# Tuning a minibinder against a LysR-type helix-turn-helix protein

The starting design is a 64-residue, four-helix minibinder that meets its target mainly through helices 2 and 4. The target is an HTH lysR-type domain-containing protein from the Bacteroidota/Chlorobiota group, or possibly one domain of it.

Target sequence: MPSKKNYTLKVRIWIDEDQGPFLGVGRAALLQKIGETGSITNAAKALRMSYRNAWQLVEDMNRRSALPLVEKIHGGAKGSGAVLTKEGARLVKAFATVQEEIRAHARKKISKLFPGQIG

Starting design: MTPEEFLALSEEEQVRAARERAYQSNEEIAEENPDSGFDLADYDAQVPKMTPEELIEWMDYVLF

A model of the two together, with the target as the first chain:
Amino acid sequence: MPSKKNYTLKVRIWIDEDQGPFLGVGRAALLQKIGETGSITNAAKALRMSYRNAWQLVEDMNRRSALPLVEKIHGGAKGSGAVLTKEGARLVKAFATVQEEIRAHARKKISKLFPGQIG
Amino acid sequence: MTPEEFLALSEEEQVRAARERAYQSNEEIAEENPDSGFDLADYDAQVPKMTPEELIEWMDYVLF
Repeated sequence: MPSKKNYTLKVRIWIDEDQGPFLGVGRAALLQKIGETGSITNAAKALRMSYRNAWQLVEDMNRRSALPLVEKIHGGAKGSGAVLTKEGARLVKAFATVQEEIRAHARKKISKLFPGQIG
Repeated sequence: MTPEEFLALSEEEQVRAARERAYQSNEEIAEENPDSGFDLADYDAQVPKMTPEELIEWMDYVLF
């Protein structure tokens, strides 16, 4: 009797620029939360990361992009407000679509190799 | 650590690095928010409850 095994497909996807990671699962999630909250501080809290960590990711993405993905807005008393730019919103949506399509395609292919065994 | 350094680690080492980074992240958040009522002990108490898979997934958020 063949051994009965259950497999889980794992797929990691990110885009590098010459100096390092440009966009991946964490960076895209951060951009989305900035768009939702208007605040790097609040976006960082939602993702269980420090403001220092989140600010560095934003700075890296902006530096590695031809167009800014996040812009500071004129603030009130509470410090940094931020807006997700049109380019940032476009990239968040595009990255999510690419991830979904690649994962779905990979799952379809691997399920044929291990029928009824992919979790 | 850099993304490249993390990817070069064994899975067991990745889990340890992610756990250490989670405690460091909680400390950083506490330092950044002294007036916010952030409860470091409550956040630190959540770290042992994270599975290896959750820790690595969270570390991907931090690095990638």

On binder helix 2, E28, I29 and E32 cover target residues M49 to R52, and R21 hydrogen bonds to target N53. On helix 4, E53 and D60 form salt bridges with target K10 and R12, while Y61 rests against target V25, G26, A29 and L47. The binder's L7 and terminal F64 both lie against target W14.

All structures and outcomes here are computed, so each verdict reflects a predicted interface rather than a measured affinity. Mutations are always in the binder, and each mutant is compared with the parent sequence, the best design up to that point.

## 1. E28G/D60L

This mutant underperforms in silico by a wide margin. Glycine gives up E28's hydrogen bond to target S50 and salt bridge to target R52, and may loosen helix 2. Leucine still reaches target R12 but cannot pair with its charge. Either loss could be responsible.

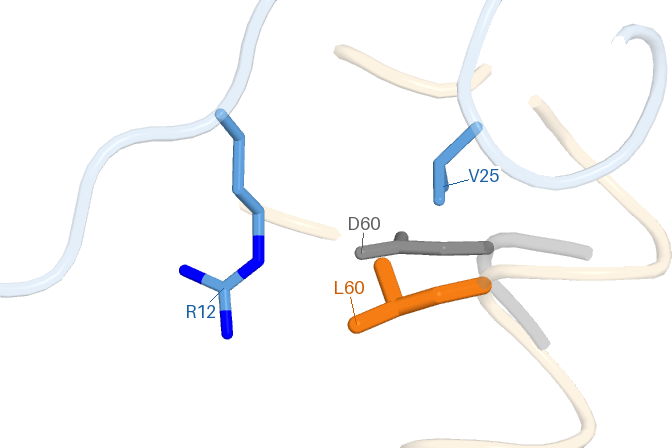
D60L near target R12 and V25, with the old side chain gray, the new one orange and target residues blue. The close-ups each come from a single predicted structure, whose polar contacts are dashed; the discussion ignores those that don't recur across predictions.

## 2. P3D/R21N

The pair underperforms heavily in silico. In the parent sequence, P3 sits against target P21 and R21 bonds to target N53. The mutant cannot be placed reliably, perhaps because aspartate suits a nonpolar contact poorly or because asparagine lacks arginine's reach.

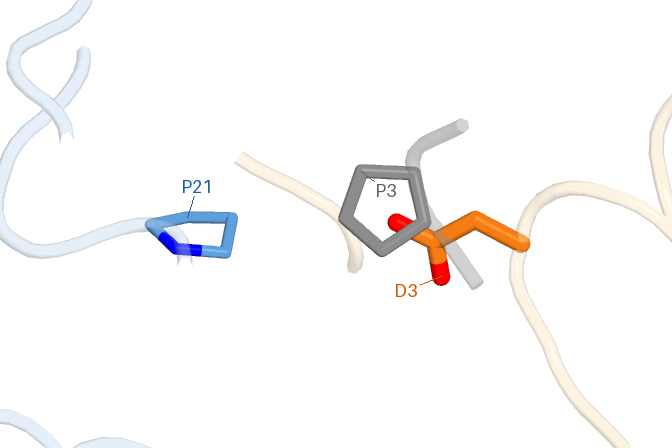
P3D beside target P21.

## 3. E32H/D60G

Here too, the mutant badly underperforms in silico, and its binding mode is uncertain. It removes both the carboxylate that bonds to the backbone of target Y51 and R52 and the one that pairs with target R12. These acids plausibly help position the binder on a basic surface.

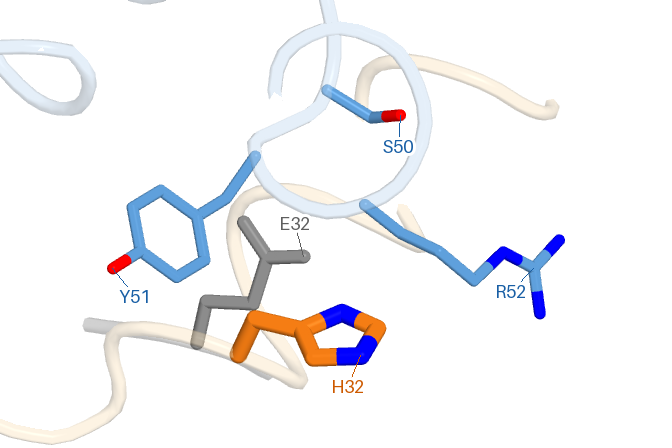
E32H with target S50, Y51 and R52.

## 4. E53D/V62Q

This combination outperforms the starting design in silico and becomes the parent sequence. The shorter D53 keeps the salt bridge to target K10. Where V62 only grazes the target, Q62 makes a backbone hydrogen bond to target N53. Binder E28 also settles against target R52, while Y61 leaves target L47. The new bond may help, but neither mutation is tested alone.

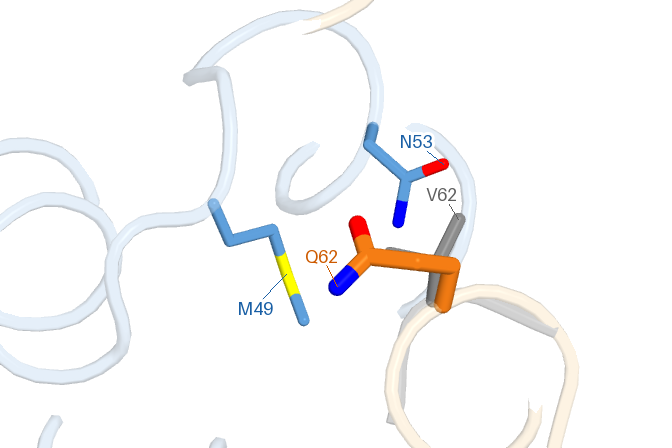
V62Q near target M49 and N53.

## 5. P3L/F6M

In silico the mutant matches the parent sequence, which stays. Leucine keeps proline's contact with target P21 and extends to target W14, while methionine loses F6's faint contact with target R12. Binder F64 also loses a backbone bond to target R27, so gains and losses may cancel.

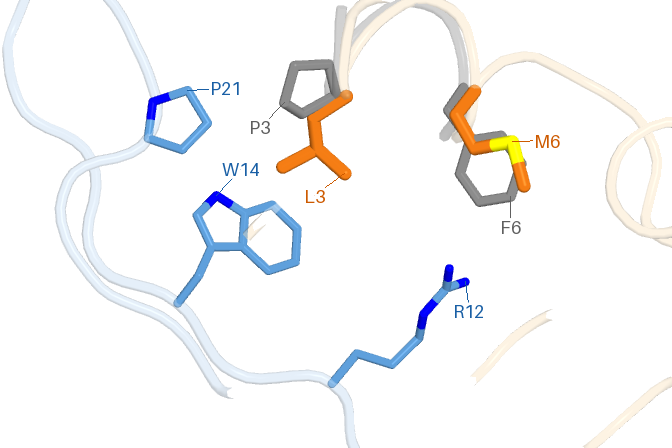
P3L and F6M with target R12, W14 and P21.

## 6. R21K/Y61W

Together these underperform in silico. Tryptophan covers the same patch as tyrosine and adds target L47. Lysine loses the light contact that R21 has with target S50 and N53 in this parent sequence. The missing guanidinium or the bulkier ring could be the cost; the contacts do not settle which.

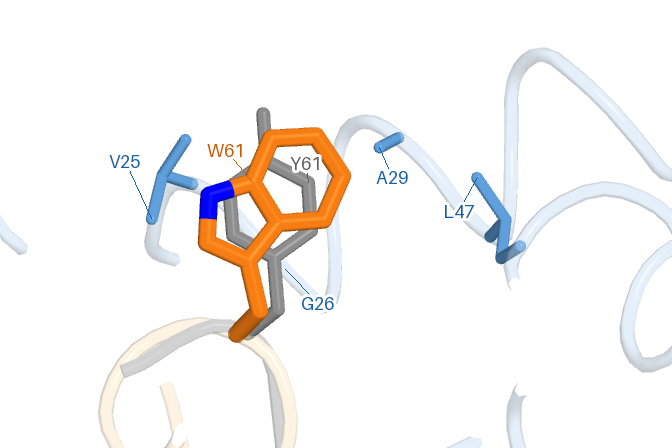
Y61W against target V25, G26, A29 and L47.

## 7. N33Q/F64E

The mutant underperforms sharply in silico, with no dependable placement. Binder N33 only brushes target K45, whereas F64 lies against target W14 and bonds backbone to backbone with target G24 and R27. Replacing that ring with a charge is the likelier cause, since the ring may hold the terminal backbone in place.

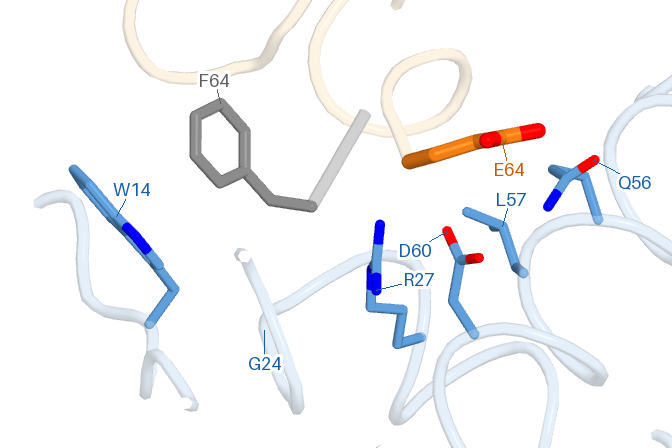
F64E, overlaid on the parent sequence's pose, with target W14, G24, R27, Q56, L57 and D60.

## 8. E32D/L63F

The result is a tie in silico, and neither mutation is kept. Aspartate still bonds to the backbone of target Y51, though it no longer reaches target S50 or R52. Position 63 bonds to target R27 through its own backbone, which probably explains why a different side chain is tolerated.

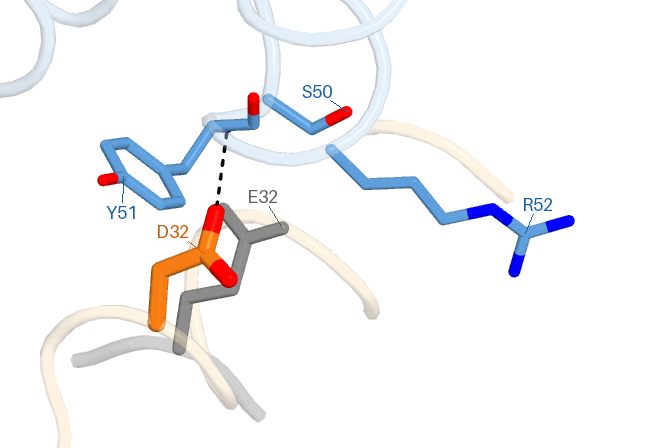
E32D beside target S50, Y51 and R52.

## 9. Y43F/P48K

This mutant is level with the parent sequence in silico and is set aside. Without the hydroxyl, binder residue 43 sits more loosely against target R48. Binder position 48 has no lasting target contact as either proline or lysine, so both sites look peripheral.

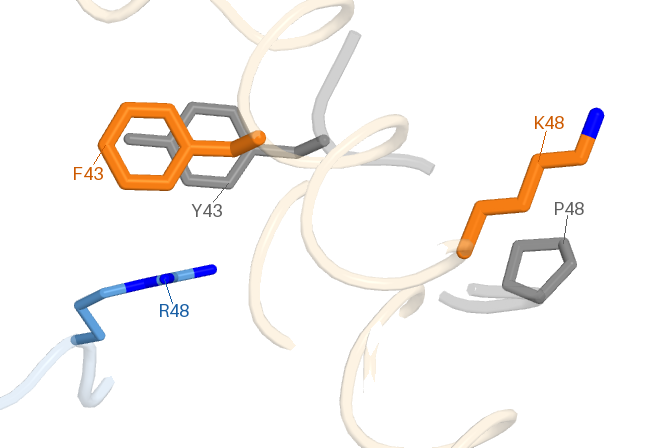
Y43F and P48K with target R48.

## 10. Q14Y/I29D

In silico, this pair underperforms. Position 14 only skims target R12 before and after. Aspartate at 29 gains a bond to the backbone of target Y51 but loses isoleucine's contact with target M49, and binder E32 loses its own bond to that backbone. The new acid seems to compete with its neighbor while sacrificing nonpolar contact.

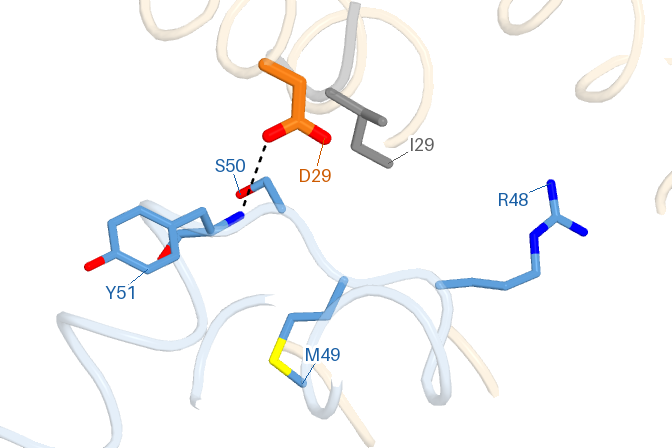
I29D near target R48, M49, S50 and Y51.

## 11. D53E/D60E

Lengthening both acids gives a mutant that underperforms in silico. The salt bridges to target K10 and R12 survive, so the contacts do not explain the drop. One possibility is that the less flexible aspartate holds its charge in place more easily.

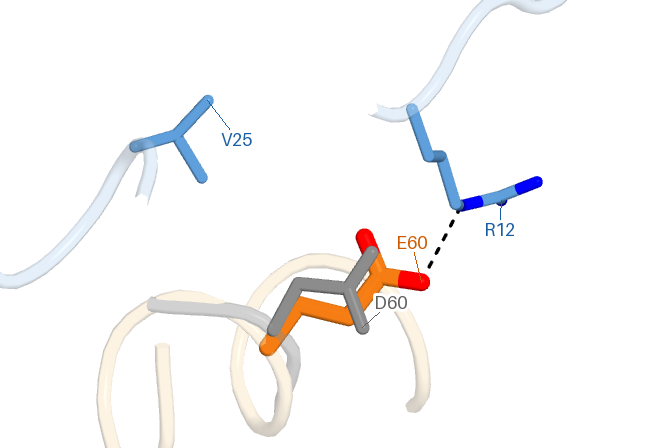
D60E with target R12 and V25.

## 12. E28R/F64A

This mutant underperforms severely in silico and has no well-defined docking position. Arginine puts a positive charge where E28 pairs with target R52, and alanine removes the ring that meets target W14. Both positions have figured in earlier large losses, though always alongside another mutation.

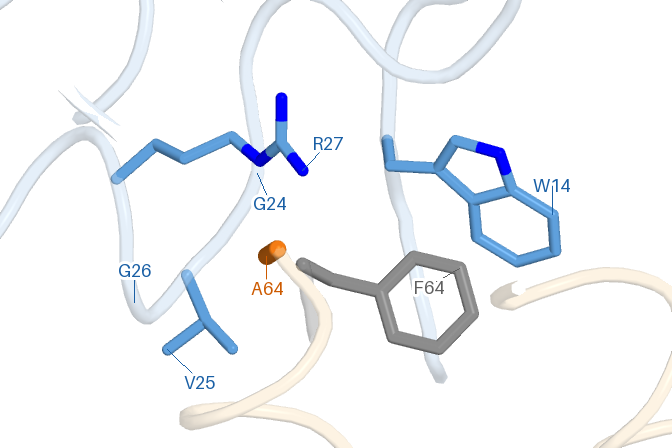
F64A, overlaid on the parent sequence's pose, with target W14 and G24 through R27.

## 13. I29E/D53Q

Against the parent sequence, the pair underperforms in silico. Like aspartate before it, E29 bonds to the backbone of target Y51 in place of binder E32 and gives up target M49. Neutral Q53 also loses the salt bridge to target K10, so both mutations may contribute.

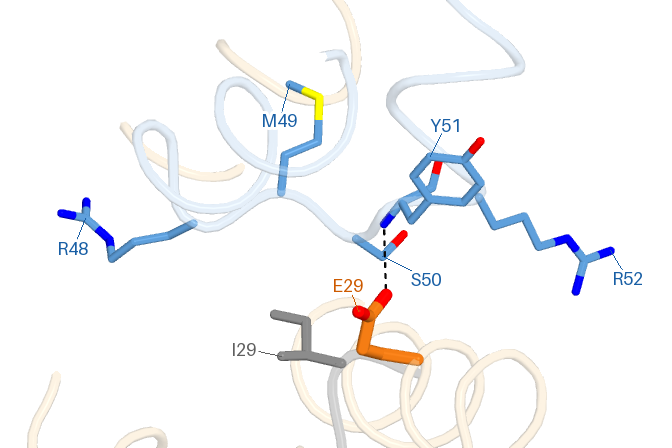
I29E alongside target R48 through R52.

## 14. W58E/Q62F

These mutations also underperform in silico. Glutamate loses W58's slight contact with target R48, and removing a large aromatic could disturb the binder's own packing. Phenylalanine leans on target N53 without the hydrogen bond seen with Q62, and binder F64 loses its backbone bond to target R27.

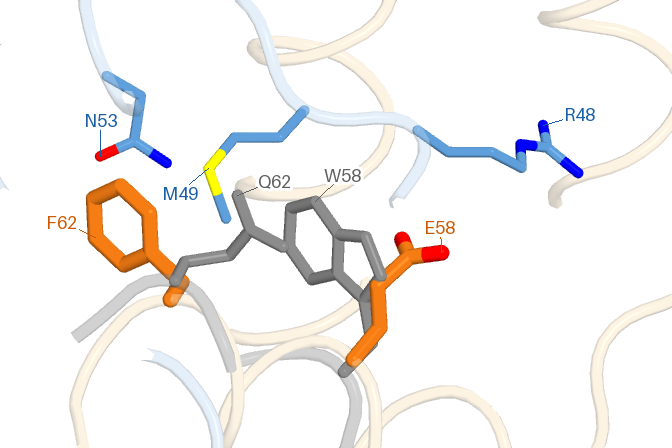
Q62F and W58E with target R48, M49 and N53.

## 15. F6Y/S25T

The mutant outperforms in silico, and both mutations join E53D/V62Q in the parent sequence. Residue 6 still only grazes target R12, while T25 brushes target R48 as well as S50. Such small contact changes do not explain the gain, although threonine's extra methyl might improve the local fit.

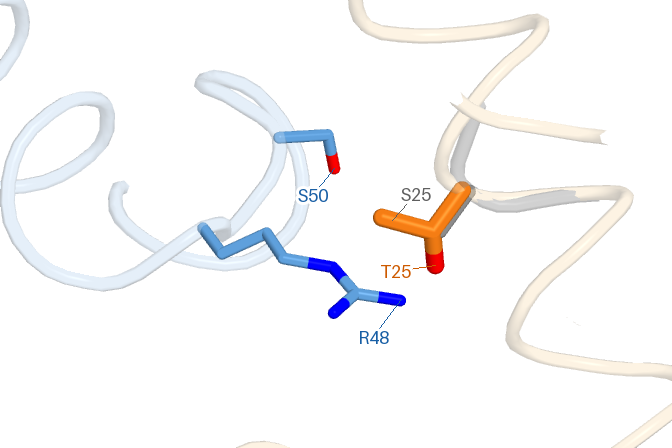
S25T near target R48 and S50.

## 16. D42E/Y43F

Performance in silico is essentially unchanged, so the parent sequence stands. Neither helix 3 position holds a target contact before or after, which fits a neutral result for such conservative swaps.

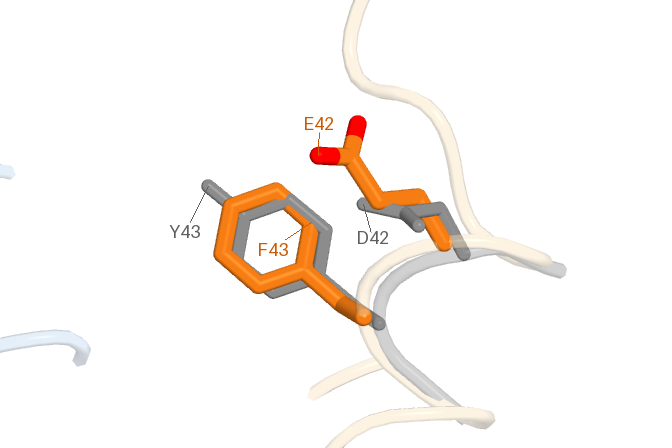
Y43F and D42E, with no target residue close enough to draw.

## 17. N33Y/I56D

This one underperforms in silico, despite a richer set of contacts. Y33 lies against target T41, K45 and Y51 and bonds to the latter's backbone, while D56 bridges to target K10 and R12. The original residues hardly reach the target. Binder E4 now approaches target D16, a possible repulsion, and losing isoleucine may weaken the helix bundle, but the cause is unclear.

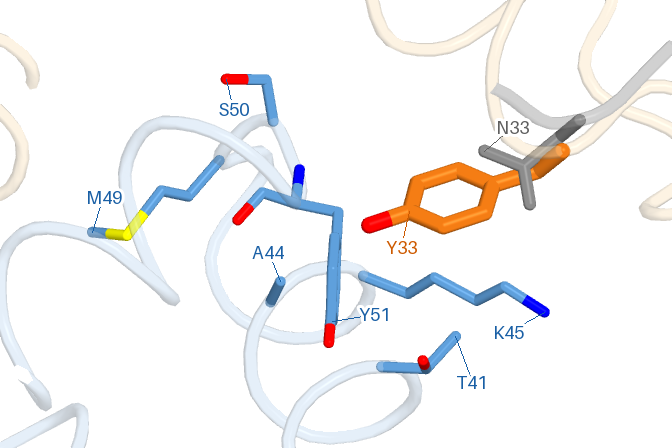
N33Y among target T41, A44, K45, M49, S50 and Y51.

## 18. P3A/Y43F

The mutant draws even in silico and is not carried forward. Alanine preserves the contact with target P21, as leucine does, suggesting that various nonpolar residues suffice. F43 comes to rest against target R48 without evident benefit.

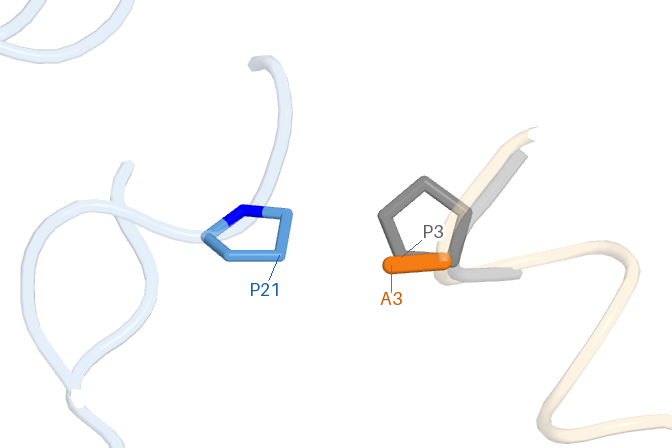
P3A beside target P21.

## 19. Y43F/Y61S

In silico this pair performs on par with the parent sequence, which is retained. F43 only brushes target R48, and serine gives up most of Y61's contact with target V25, G26 and A29. New contacts from binder N33 to target K45 and binder Q62 to target M49 may compensate, or the ring may matter less than its size suggests.

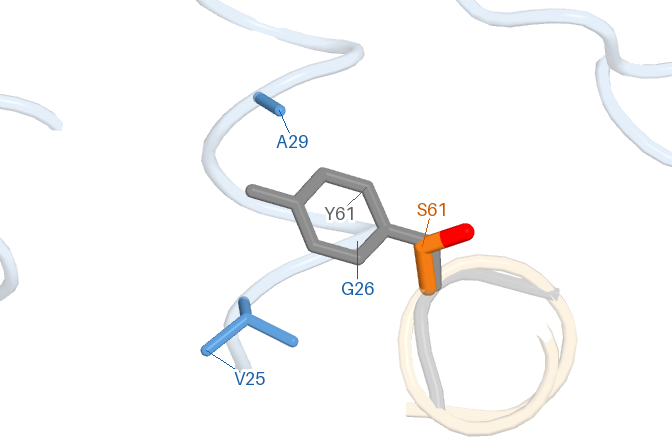
Y61S with target V25, G26 and A29.

## The final design and what the predictions favor

The best design is mutant 15, which carries F6Y/S25T/E53D/V62Q. It far outperforms the start in silico, and its interface is predicted with confidence.

Final sequence: MTPEEYLALSEEEQVRAARERAYQTNEEIAEENPDSGFDLADYDAQVPKMTPDELIEWMDYQLF

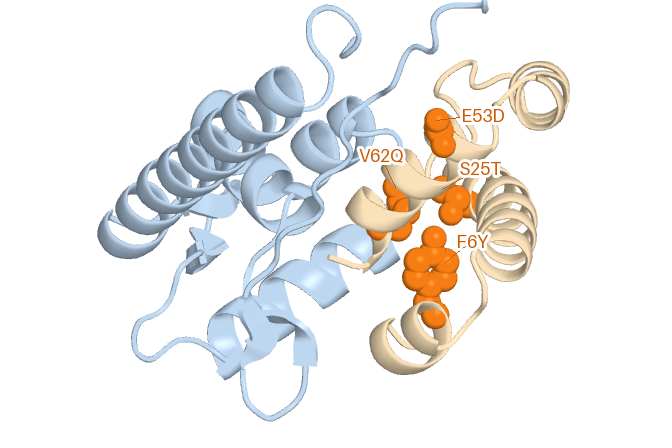
The final complex, with the target pale blue, the binder pale orange and side chains that differ from the start as orange spheres.

Because mutations come in pairs, preferences at single positions are inferences. On helix 2, the predictions favor acids at 28 and 32, facing target S50 to R52, with binder E31 adding a salt bridge to target R52. They also favor a nonpolar residue at 29 for target M49 and arginine at 21 for target N53.

At the other end of the binder, they favor aspartates at 53 and 60 for target K10 and R12, tryptophan at 58, a hydrogen-bonding glutamine at 62 for target N53, and an aromatic at 64 against target W14, with its backbone meeting target G24 and R27. Binder Y6 and T25 are worth keeping together. Positions 43 and 63 accept similar side chains, 3 accepts leucine or alanine, and 61 tolerates even serine.

The predictions argue against removing or reversing the interface acids, placing an acid at 29 beside E32, or stripping the ring from 64. Extra contacts alone do not ensure better predicted binding.